Mutational analysis of an antibody Fv modelled against a bacterial elongation factor-like protein

The target, a bacterial translation elongation factor-like protein, had the sequence: MEIKVGTISHTYEKIGVAVVELIESLRVGDLIHISGHRSDLTQRVDSMQLEHQHVQAADRGQSVGLKVSGEVREHDIVYKIIEED

The starting Fv had these heavy and light variable domains: VH: DVQLQESGPSLVKPSQTLSLTCSVTGDSINIPIWSWIRKFPGNRLEYMGYVADDGGTRYNPSLKSRISITRDTSKNQYYLDLNSVTTEDTATYYCANYALLYWGQGTLVTVSA VL: DIVLTQSPATLSVTPGNSVSLSCRASQSVRDNVHWYQQKSHESPRLLIKYADIRLSGIPSRFSGSGSGTDFTLSINSVETEDFGMYFCQQNLYSPSTFGGGTKLEIK

Modelled complex:
């Protein structure tokens, strides 16, 4: 199962970070799929930051800095892959 | 880029286990989910399941306990085992990533006495 | 399981004409529908993801539309290399499921 958790609002390519505007919760260790016209990246959430602080989880309405392992762009959609059970 | 290649026997007898290998080469990108899909005669596609980088699996309920998908990260290989096959398991088997963007070439497996 | 019904099963077209391929889901899958082309003796090729996002490298004559239960793949001015099978897939609910396909053939 796959749910939309947010949209990339900004990227910092040199440090491999994307800012995600969350509409659903996200946790370190979640499987995510980032998809856009030129982007298709599947990864685990390795690290996240809120307000320059490392966090294990973030909730809807927060802007989280997400470490990304490949090319992503502004306006790409972030999906969480949910294992049922 | 990433290349996938399925390998294994092309003929399996009923009641045996169908065993296939997906070998992944190319980029060093760690792709966390690898999937198996099959295409039956008559052009019906079935998503069989996946294995994740932590060893977690998710299987199509239609295959229940007959299916096992495993991995060997040291070899960049992913395996499909389908137990107790019948002639209805005759299909072309593909491995692919989660997004089904990268596909292997497919291997036809015939189940016949 | 979510049933995807593709229609027509076979579509005969003269090159240069335009066609539309239908995919209907048994319940809403929002925009989580993806379109594949498969030619004889080849693996499926992803064309369109999430209903309307055409992949880089796919010709602009291909486009997708729809949401919820009704989805369309459009091919404007069909070329001879476009003949083959076309499948839709939903990936919102587990297990992921495919439509029965539409065969696009020369008239």
């Amino acid at each position: 199962m796959e749910i939309k958790v947010g949209t990339i609002s900004h990227t910092y390519e040199k440090i491999g970070v994307a800012v995600v505007e969350l509409i659903e919760s996200l946790r370190v260790g979640d499987l995510i799929h980032i998809s856009g016209h030129r982007s298709d990246l599947t990864q685990r959430v390795d690290s996240m930051q809120l307000e320059h602080q490392h966090v294990q989880a973030a909730d809807r309405g927060q802007s989280v800095g997400l470490k990304v392992s490949g090319e992503v762009r502004e306006h790409d959609i972030v999906y969480k892959i949910i294992e049922e059970d | 880029d990433v290349q996938l290649q399925e390998s294994g026997p092309s003929l399996v007898k009923p009641s045996q286990t169908l065993s296939l290998t997906c070998s992944v080469t190319g980029d060093s990108i760690n792709i966390p989910i690898w999937s198996w899909i099959r295409k039956f005669p008559g052009n019906r596609l079935e998503y069989m399941g996946y294995v994740a980088d932590d060893g977690g699996t998710r299987y199509n309920p239609s295959l229940k306990s007959r299916i096992s998908i495993t991995r060997d990260t040291s070899k960049n290989q992913y395996y499909l085992d389908l137990n107790s096959v019948t002639t209805e398991d005759t299909a072309t088997y593909y491995c692919a990533n989660y997004a089904l963007l990268y596909w292997g070439q497919g291997t036809l497996v015939t189940v016949s006495a | 399981d979510i049933v995807l019904t593709q229609s027509p099963a076979t579509l005969s077209v003269t090159p240069g004409n335009s066609v539309s391929l239908s995919c209907r889901a048994s319940q809403s899958v929002r925009d989580n529908v993806h379109w594949y082309q498969q030619k004889s003796h080849e693996s499926p090729r992803l064309l369109i993801k999430y209903a309307d996002i055409r992949l880089s490298g796919i010709p602009s004559r291909f486009s997708g539309s729809g949401s919820g239960t009704d989805f369309t793949l459009s091919i404007n001015s069909v070329e001879t290399e476009d003949f083959g099978m076309y499948f839709c897939q939903q990936n919102l609910y587990s297990p992921s499921t495919f439509g029965g396909g539409t065969k696009l053939e020369i008239k």

The site was a patch of strands and adjoining loops, with hydrophobic Leu31 and Ile81 lying among polar and charged residues. The heavy chain met Leu31, Asp40, Thr42 and Arg44, the light chain met Tyr79 and the stretch from Ser35 to Asp40, and both reached Glu2 and His33. Numbering runs sequentially along each chain, and residues not labelled heavy or light belong to the target.

All structures and effects on binding were computed, not measured, and reflect how a structure prediction model judged the interface. Each step mutated the best design so far, called the template, and was compared with it.

The first step was heavy Ala52Asn + Asp53Val, in CDR-H2. The alanine had only grazed Arg44, while the aspartate formed a salt bridge with it. The predicted effect was weaker binding, and the template was kept. The complex could not be modelled with confidence. Removing a negative charge beside an arginine may have contributed, but the two mutations could not be separated.

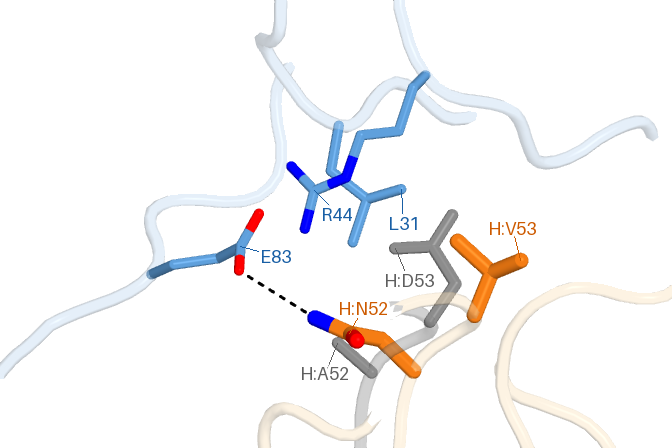
Heavy Ala52Asn + Asp53Val near Leu31, Arg44 and Glu83, with old side chains in gray, new ones in orange and target residues in blue. The close-ups each come from a single predicted structure, whose polar contacts are dashed; the description keeps to bonds found in a majority of the models.

Next came light Arg30Tyr + Asp31Val, in CDR-L1. The arginine had no consistent partner on the target, and the aspartate brushed Tyr79. These mutations lowered predicted affinity sharply and were discarded. No reliable binding mode emerged, and the sparse original contacts did not explain so large a loss.

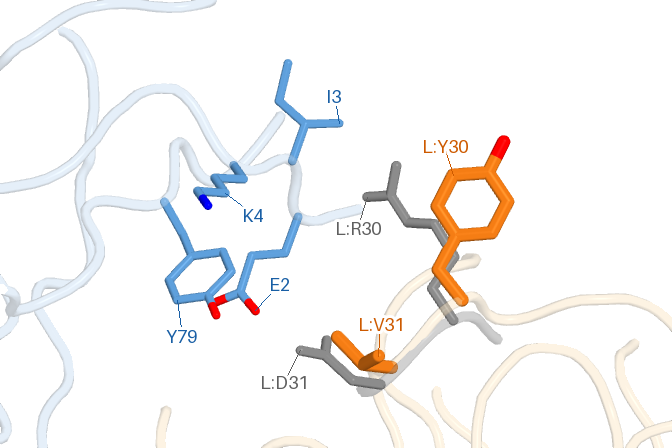
Light Arg30Tyr + Asp31Val near Glu2, Ile3, Lys4 and Tyr79.

Step three introduced heavy Asn30Gly + Pro32Ile into CDR-H1. The asparagine had lain at the edge of Thr42, and the proline rested against Leu31, Thr42 and Gln43. The prediction was greatly enhanced binding, and this design became the template. The backbone of heavy Gly30 now hydrogen-bonded to Thr42, including its main chain, while heavy Ile32 kept the proline's packing and added its own backbone bond to Thr42. Glycine allows unusual backbone angles, and replacing proline frees an amide hydrogen, so together they probably let the loop pair with the target strand. The gain came despite a lost backbone bond between light Leu92 and Glu2.

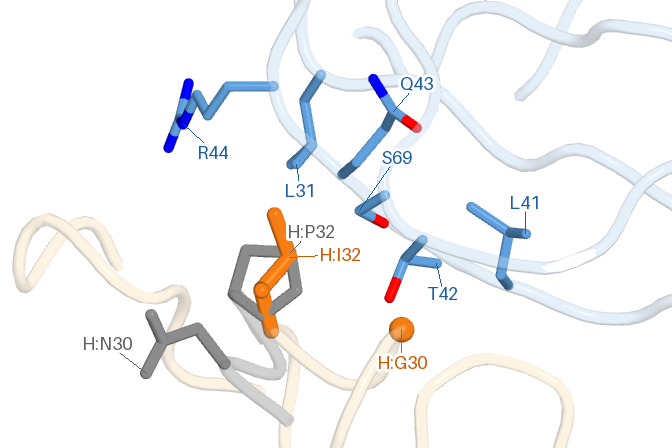
Heavy Asn30Gly + Pro32Ile near Leu31, Leu41, Thr42, Gln43 and Arg44.

Step four combined heavy Ile29Asn + Ile31His + Ala52Trp. The old residues had made only glancing contacts, with Ser69 and Gly70, with Thr42 and with Arg44, respectively. The predicted outlook for binding was strongly negative, so the template stood. Heavy His31 and heavy Asn97 gained hydrogen bonds to Asp40, heavy Trp52 lay against Leu31 and Glu83, and heavy Asn29 remained peripheral. However, heavy Gly30 lost its bonds to Thr42, and light Lys49 its salt bridge to Asp40. The new contacts apparently could not compensate for disturbing the strand pairing.

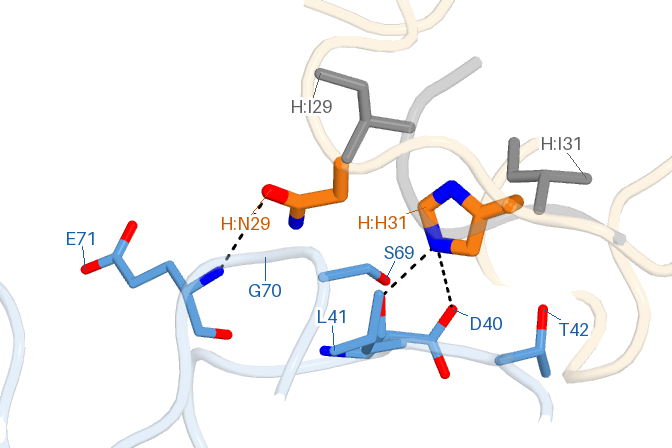
Heavy Ile29Asn + Ile31His near Asp40, Leu41, Thr42, Ser69 and Gly70.

The fifth step paired heavy Gly30Asn with light Tyr93Leu. The glycine had been bonded to Thr42, and the CDR-L3 tyrosine sat against Met1. The predicted direction for binding was downward, and neither mutation was kept. Light Leu93 still touched Met1, but the restored heavy Asn30 exchanged the Thr42 bonds for contact with Leu41 and a hydrogen bond to Ser69. This suggested that glycine had contributed to the earlier gain, although the light mutation could also have carried a cost.

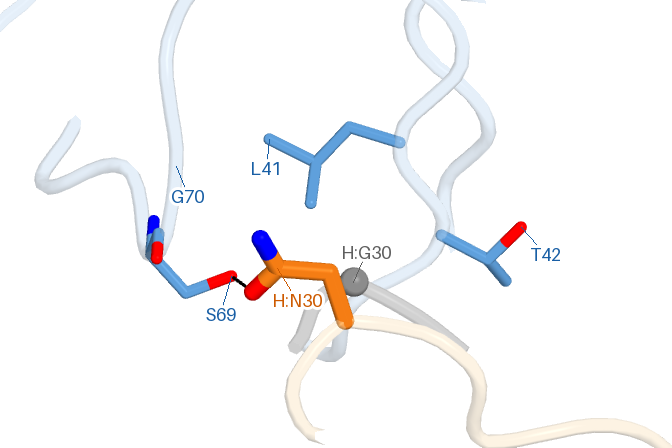
Heavy Gly30Asn near Leu41, Thr42, Ser69 and Gly70.

Step six was heavy Asn97Asp + light Asn32Arg. The heavy asparagine, in CDR-H3, had just reached Asp40, and the light one, in CDR-L1, hydrogen-bonded to Glu2. The main finding was a much weaker predicted interaction, and the template remained. Heavy Asp97 placed a negative charge close to Asp40, where repulsion was likely. Light Arg32 formed no salt bridge with Glu2, instead bonding to its backbone and leaning on Tyr79, while light Tyr50 lost its packing against His33.

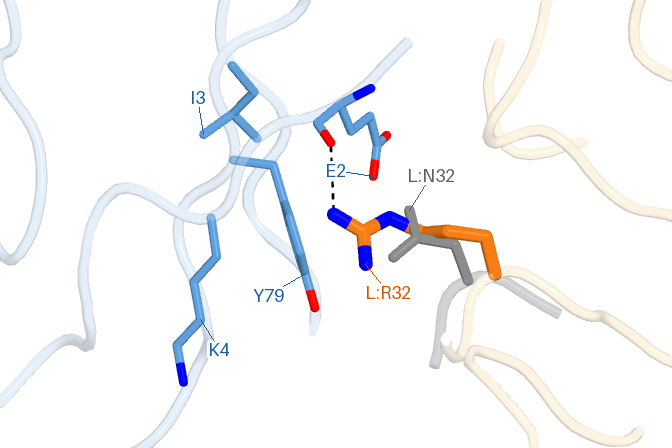
Light Asn32Arg near Glu2, Ile3, Lys4 and Tyr79.

In step seven, heavy Tyr50Arg + light Asn91His replaced a CDR-H2 tyrosine that skimmed Ile81 and Glu83 and a CDR-L3 asparagine hydrogen-bonded to Glu2. The computed effect was far weaker binding, and the pair was dropped. Heavy Arg50 was as loosely engaged as the tyrosine, and light His91 had no lasting target contact. The lost Glu2 bond was a plausible cause, as was a charge placed beside hydrophobic Ile81.

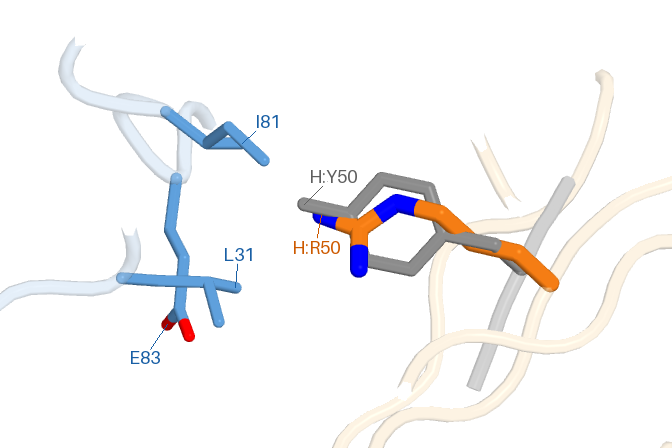
Heavy Tyr50Arg near Leu31, Ile81 and Glu83.

Step eight made heavy Tyr98Phe + light Asn91Lys. Both original residues had hydrogen-bonded to Glu2, and the CDR-H3 tyrosine also nestled against Glu2, His33, Thr42 and Ile81. The pair cut predicted affinity severely, leaving the template in place. The model found no dependable arrangement for the complex. Phenylalanine lacks the tyrosine's hydroxyl and lysine is much longer than asparagine, so the polar contacts around Glu2 may have been disrupted from both chains.

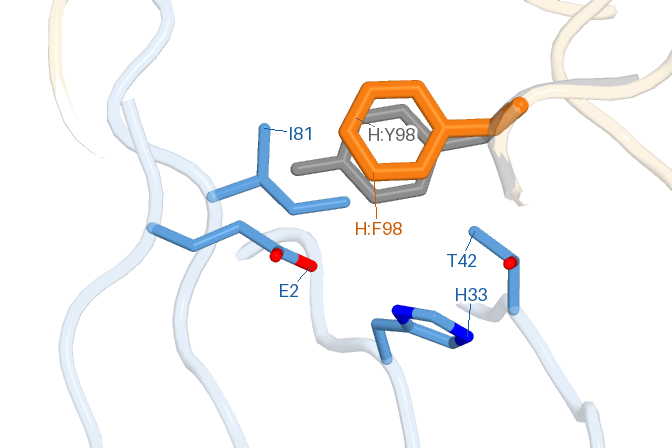
Heavy Tyr98Phe near Glu2, His33, Thr42 and Ile81.

Step nine brought in heavy Ile31Gln + Ala99Ser + light Tyr93Lys. The isoleucine had brushed Thr42, the alanine had brushed His33 and Asp40, and the tyrosine lay on Met1. The prediction was enhanced binding, and all three mutations entered the template. Heavy Gln31 hydrogen-bonded to the side chain and backbone of Asp40, and heavy Ser99 and heavy Asn97 also bonded to that residue. Light Lys93 had no stable contact, light Lys49 lost its Asp40 salt bridge, and heavy Gly30 gave up one bond to Thr42. Neutral donors around the carboxylate probably helped. Heavy His31 had made similar bonds in step four, but here heavy Gly30 kept its main-chain pairing with Thr42.

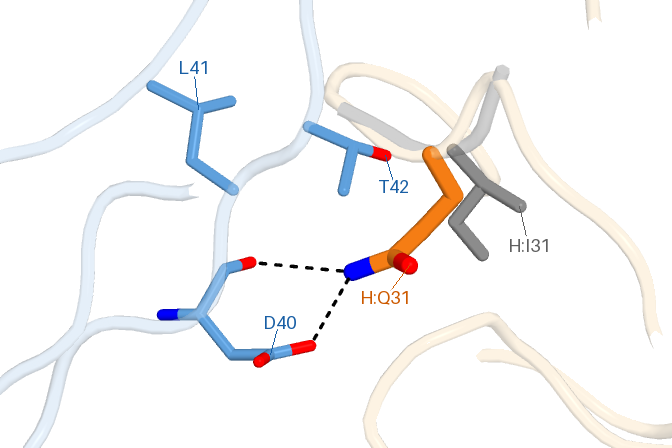
Heavy Ile31Gln near Asp40, Leu41 and Thr42.

The tenth step, light Asn32Ile + Asn91Arg, replaced two asparagines hydrogen-bonded to Glu2. The predicted outlook for binding was negative, and the template was retained. Both new residues only grazed Glu2, with the arginine also skimming Met1. Isoleucine has no side-chain donor, and the arginine formed no salt bridge, which suggested that fit around Glu2 mattered more than opposite charge.

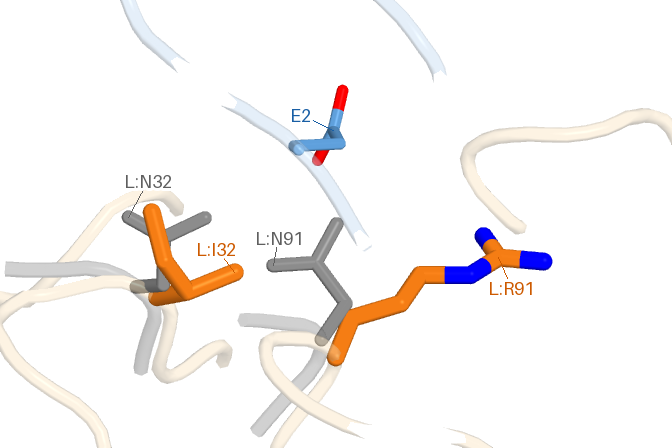
Light Asn32Ile + Asn91Arg near Glu2.

Step eleven comprised heavy Tyr98Leu + Leu101His + light Asn32His. The tyrosine had spanned Glu2, His33, Thr42 and Ile81, the leucine rested on Asp40, and the asparagine bonded to Glu2. Predicted binding moved steeply downward, and the set was rejected. Heavy Leu98 retained only Ile81, heavy His101 scarcely reached Asp40, and light His32 shifted to the Glu2 backbone and Tyr79. Bonds from CDR-H1 to Asp40 and Thr42 were also lost. Removing the tyrosine's ring and hydroxyl from the centre of the site was a likely contributor.

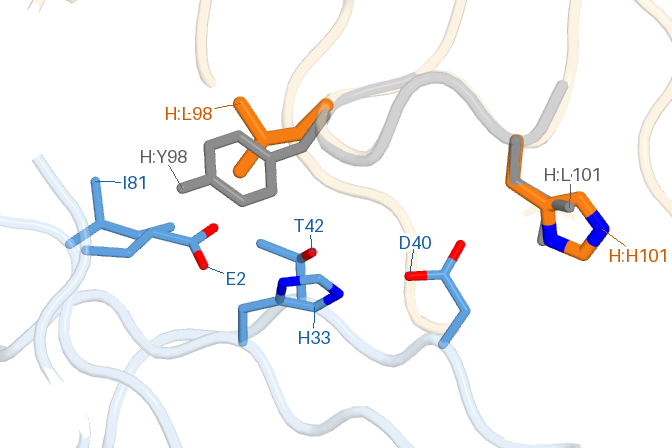
Heavy Tyr98Leu + Leu101His near Glu2, His33, Asp40, Thr42 and Ile81.

Step twelve was heavy Gln31Tyr + Ile33His + light Tyr50His. The glutamine had bonded to Asp40, and the isoleucine covered Leu31 and Thr42. The CDR-L2 tyrosine had hydrogen-bonded to Glu2 and His33 while lying against both and Tyr79. The central result was a greatly weakened predicted interaction, so the template was unchanged. The modelled complex was too uncertain to interpret, and since every mutation altered an established contact, none could be singled out.

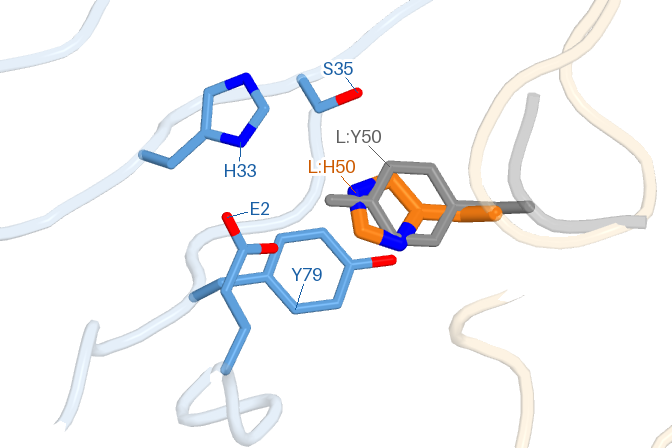
Light Tyr50His near Glu2, His33, Ser35 and Tyr79.

Step thirteen joined heavy Ile32Leu + Ala52Gly + light Leu92Met. The isoleucine had contacted Leu31, Thr42 and Gln43, with a backbone bond to Thr42, and the alanine lightly touched Leu31 and Arg44. In this template the light leucine again shared a backbone bond with Glu2. The predicted effect was much weaker binding, and the mutations were set aside. No trustworthy placement was obtained. These conservative changes may have altered loop shape, but the contacts gave no clear explanation.

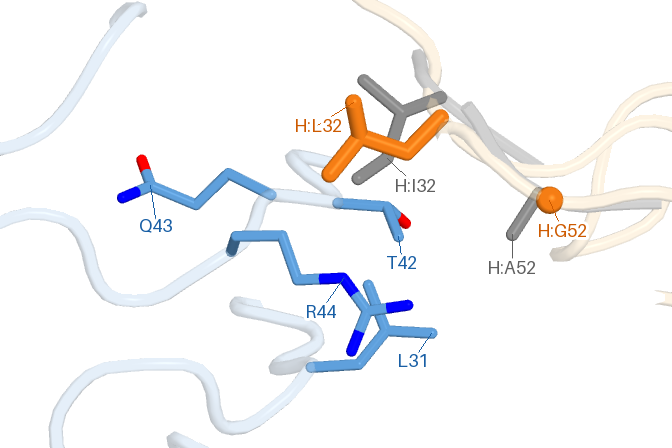
Heavy Ile32Leu + Ala52Gly near Leu31, Thr42, Gln43 and Arg44.

In step fourteen, heavy Tyr50Leu + light Arg54Thr replaced the tyrosine bordering Ile81 and Glu83 and a CDR-L2 arginine whose backbone bonded to His37. The pair left predicted affinity about the same and was not adopted. Light Thr54 kept the bond, as expected for a main-chain contact. Heavy Leu50 had no persistent partner, and heavy Arg58 lost a salt bridge to Asp85, suggesting that these peripheral contacts contributed little.

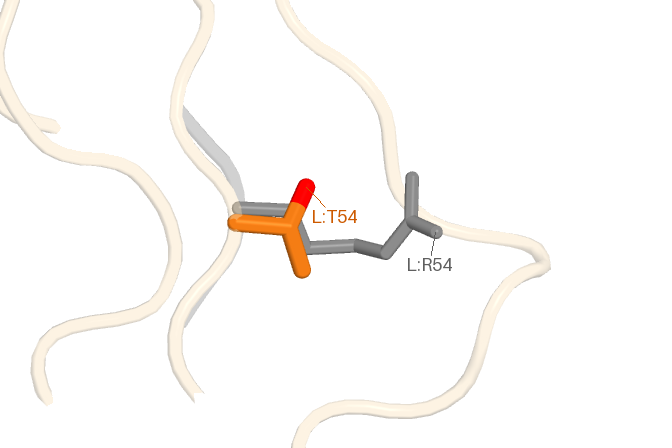
Light Arg54Thr, with no target residue close enough to be drawn.

Step fifteen was heavy Gly56Arg + Leu101Arg. The CDR-H2 glycine had no regular target contact, and the CDR-H3 leucine rested on Asp40. The prediction was enhanced binding, and this design became the template. Heavy Arg56 hydrogen-bonded to the Gly29 backbone and lay across Leu31, whereas heavy Arg101 only brushed Asp40. Heavy Tyr50 settled onto Ile81 and heavy Ala52 onto Leu31. In exchange, heavy Ile32 left Leu31, heavy Gln31 kept only its bond to the Asp40 backbone, and heavy Asp53 lost its Arg44 salt bridge. Wider CDR-H2 coverage and added positive charge near an acidic surface could both have helped.

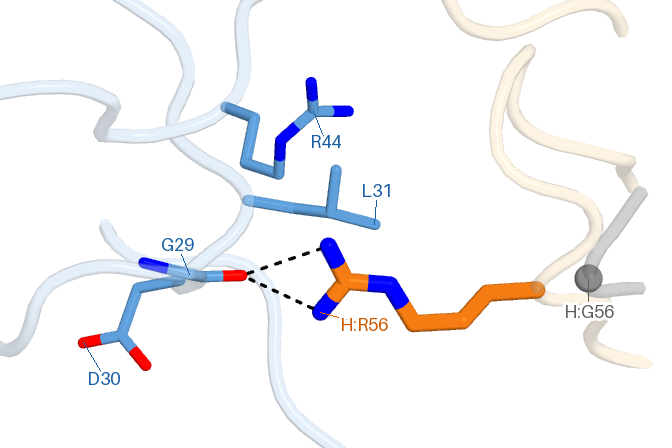
Heavy Gly56Arg near Gly29, Asp30, Leu31 and Arg44.

The best design overall carried heavy Asn30Gly + Ile31Gln + Pro32Ile + Gly56Arg + Ala99Ser + Leu101Arg + light Tyr93Lys. Its interface was modelled confidently, and its predicted binding was far stronger than that of the starting Fv.

Its sequence was: VH: DVQLQESGPSLVKPSQTLSLTCSVTGDSIGQIIWSWIRKFPGNRLEYMGYVADDGRTRYNPSLKSRISITRDTSKNQYYLDLNSVTTEDTATYYCANYSLRYWGQGTLVTVSA VL: DIVLTQSPATLSVTPGNSVSLSCRASQSVRDNVHWYQQKSHESPRLLIKYADIRLSGIPSRFSGSGSGTDFTLSINSVETEDFGMYFCQQNLKSPSTFGGGTKLEIK

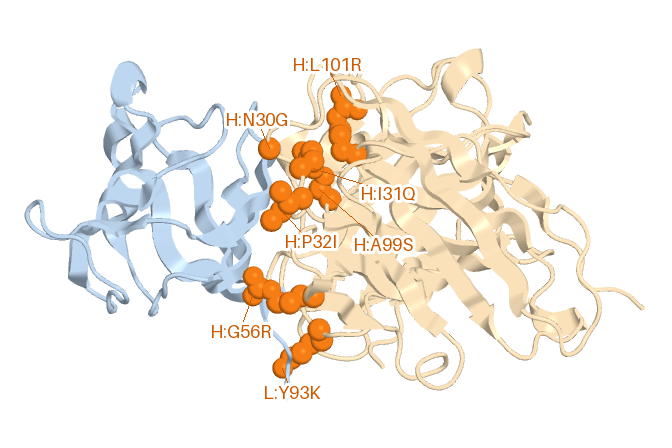
The whole final complex, with the target in pale blue, the binder in pale orange and side chains that differ from the start as orange spheres.

Although mutations were never tested singly, the predictions favored a consistent arrangement. Thr42 was best met by the CDR-H1 backbone, with glycine at heavy 30 and isoleucine at heavy 32. Asp40 suited neutral hydrogen-bonding residues, namely heavy Gln31, Asn97 and Ser99. Glu2 and His33 were served by tyrosines at heavy 98 and light 50, supported at Glu2 by short asparagines at light 32 and 91. Leu31 and Ile81 offered packing surfaces for heavy Ile33, Tyr50, Ala52, Arg56 and Tyr98, while heavy Asp54 paired with Arg44 and light Lys49 bonded to Ser35, Gly36 and Ser39. The predictions disfavored designs that broke the Thr42 backbone pairing, put a negative charge beside Asp40, or replaced the tyrosines and asparagines around Glu2, even with positively charged residues.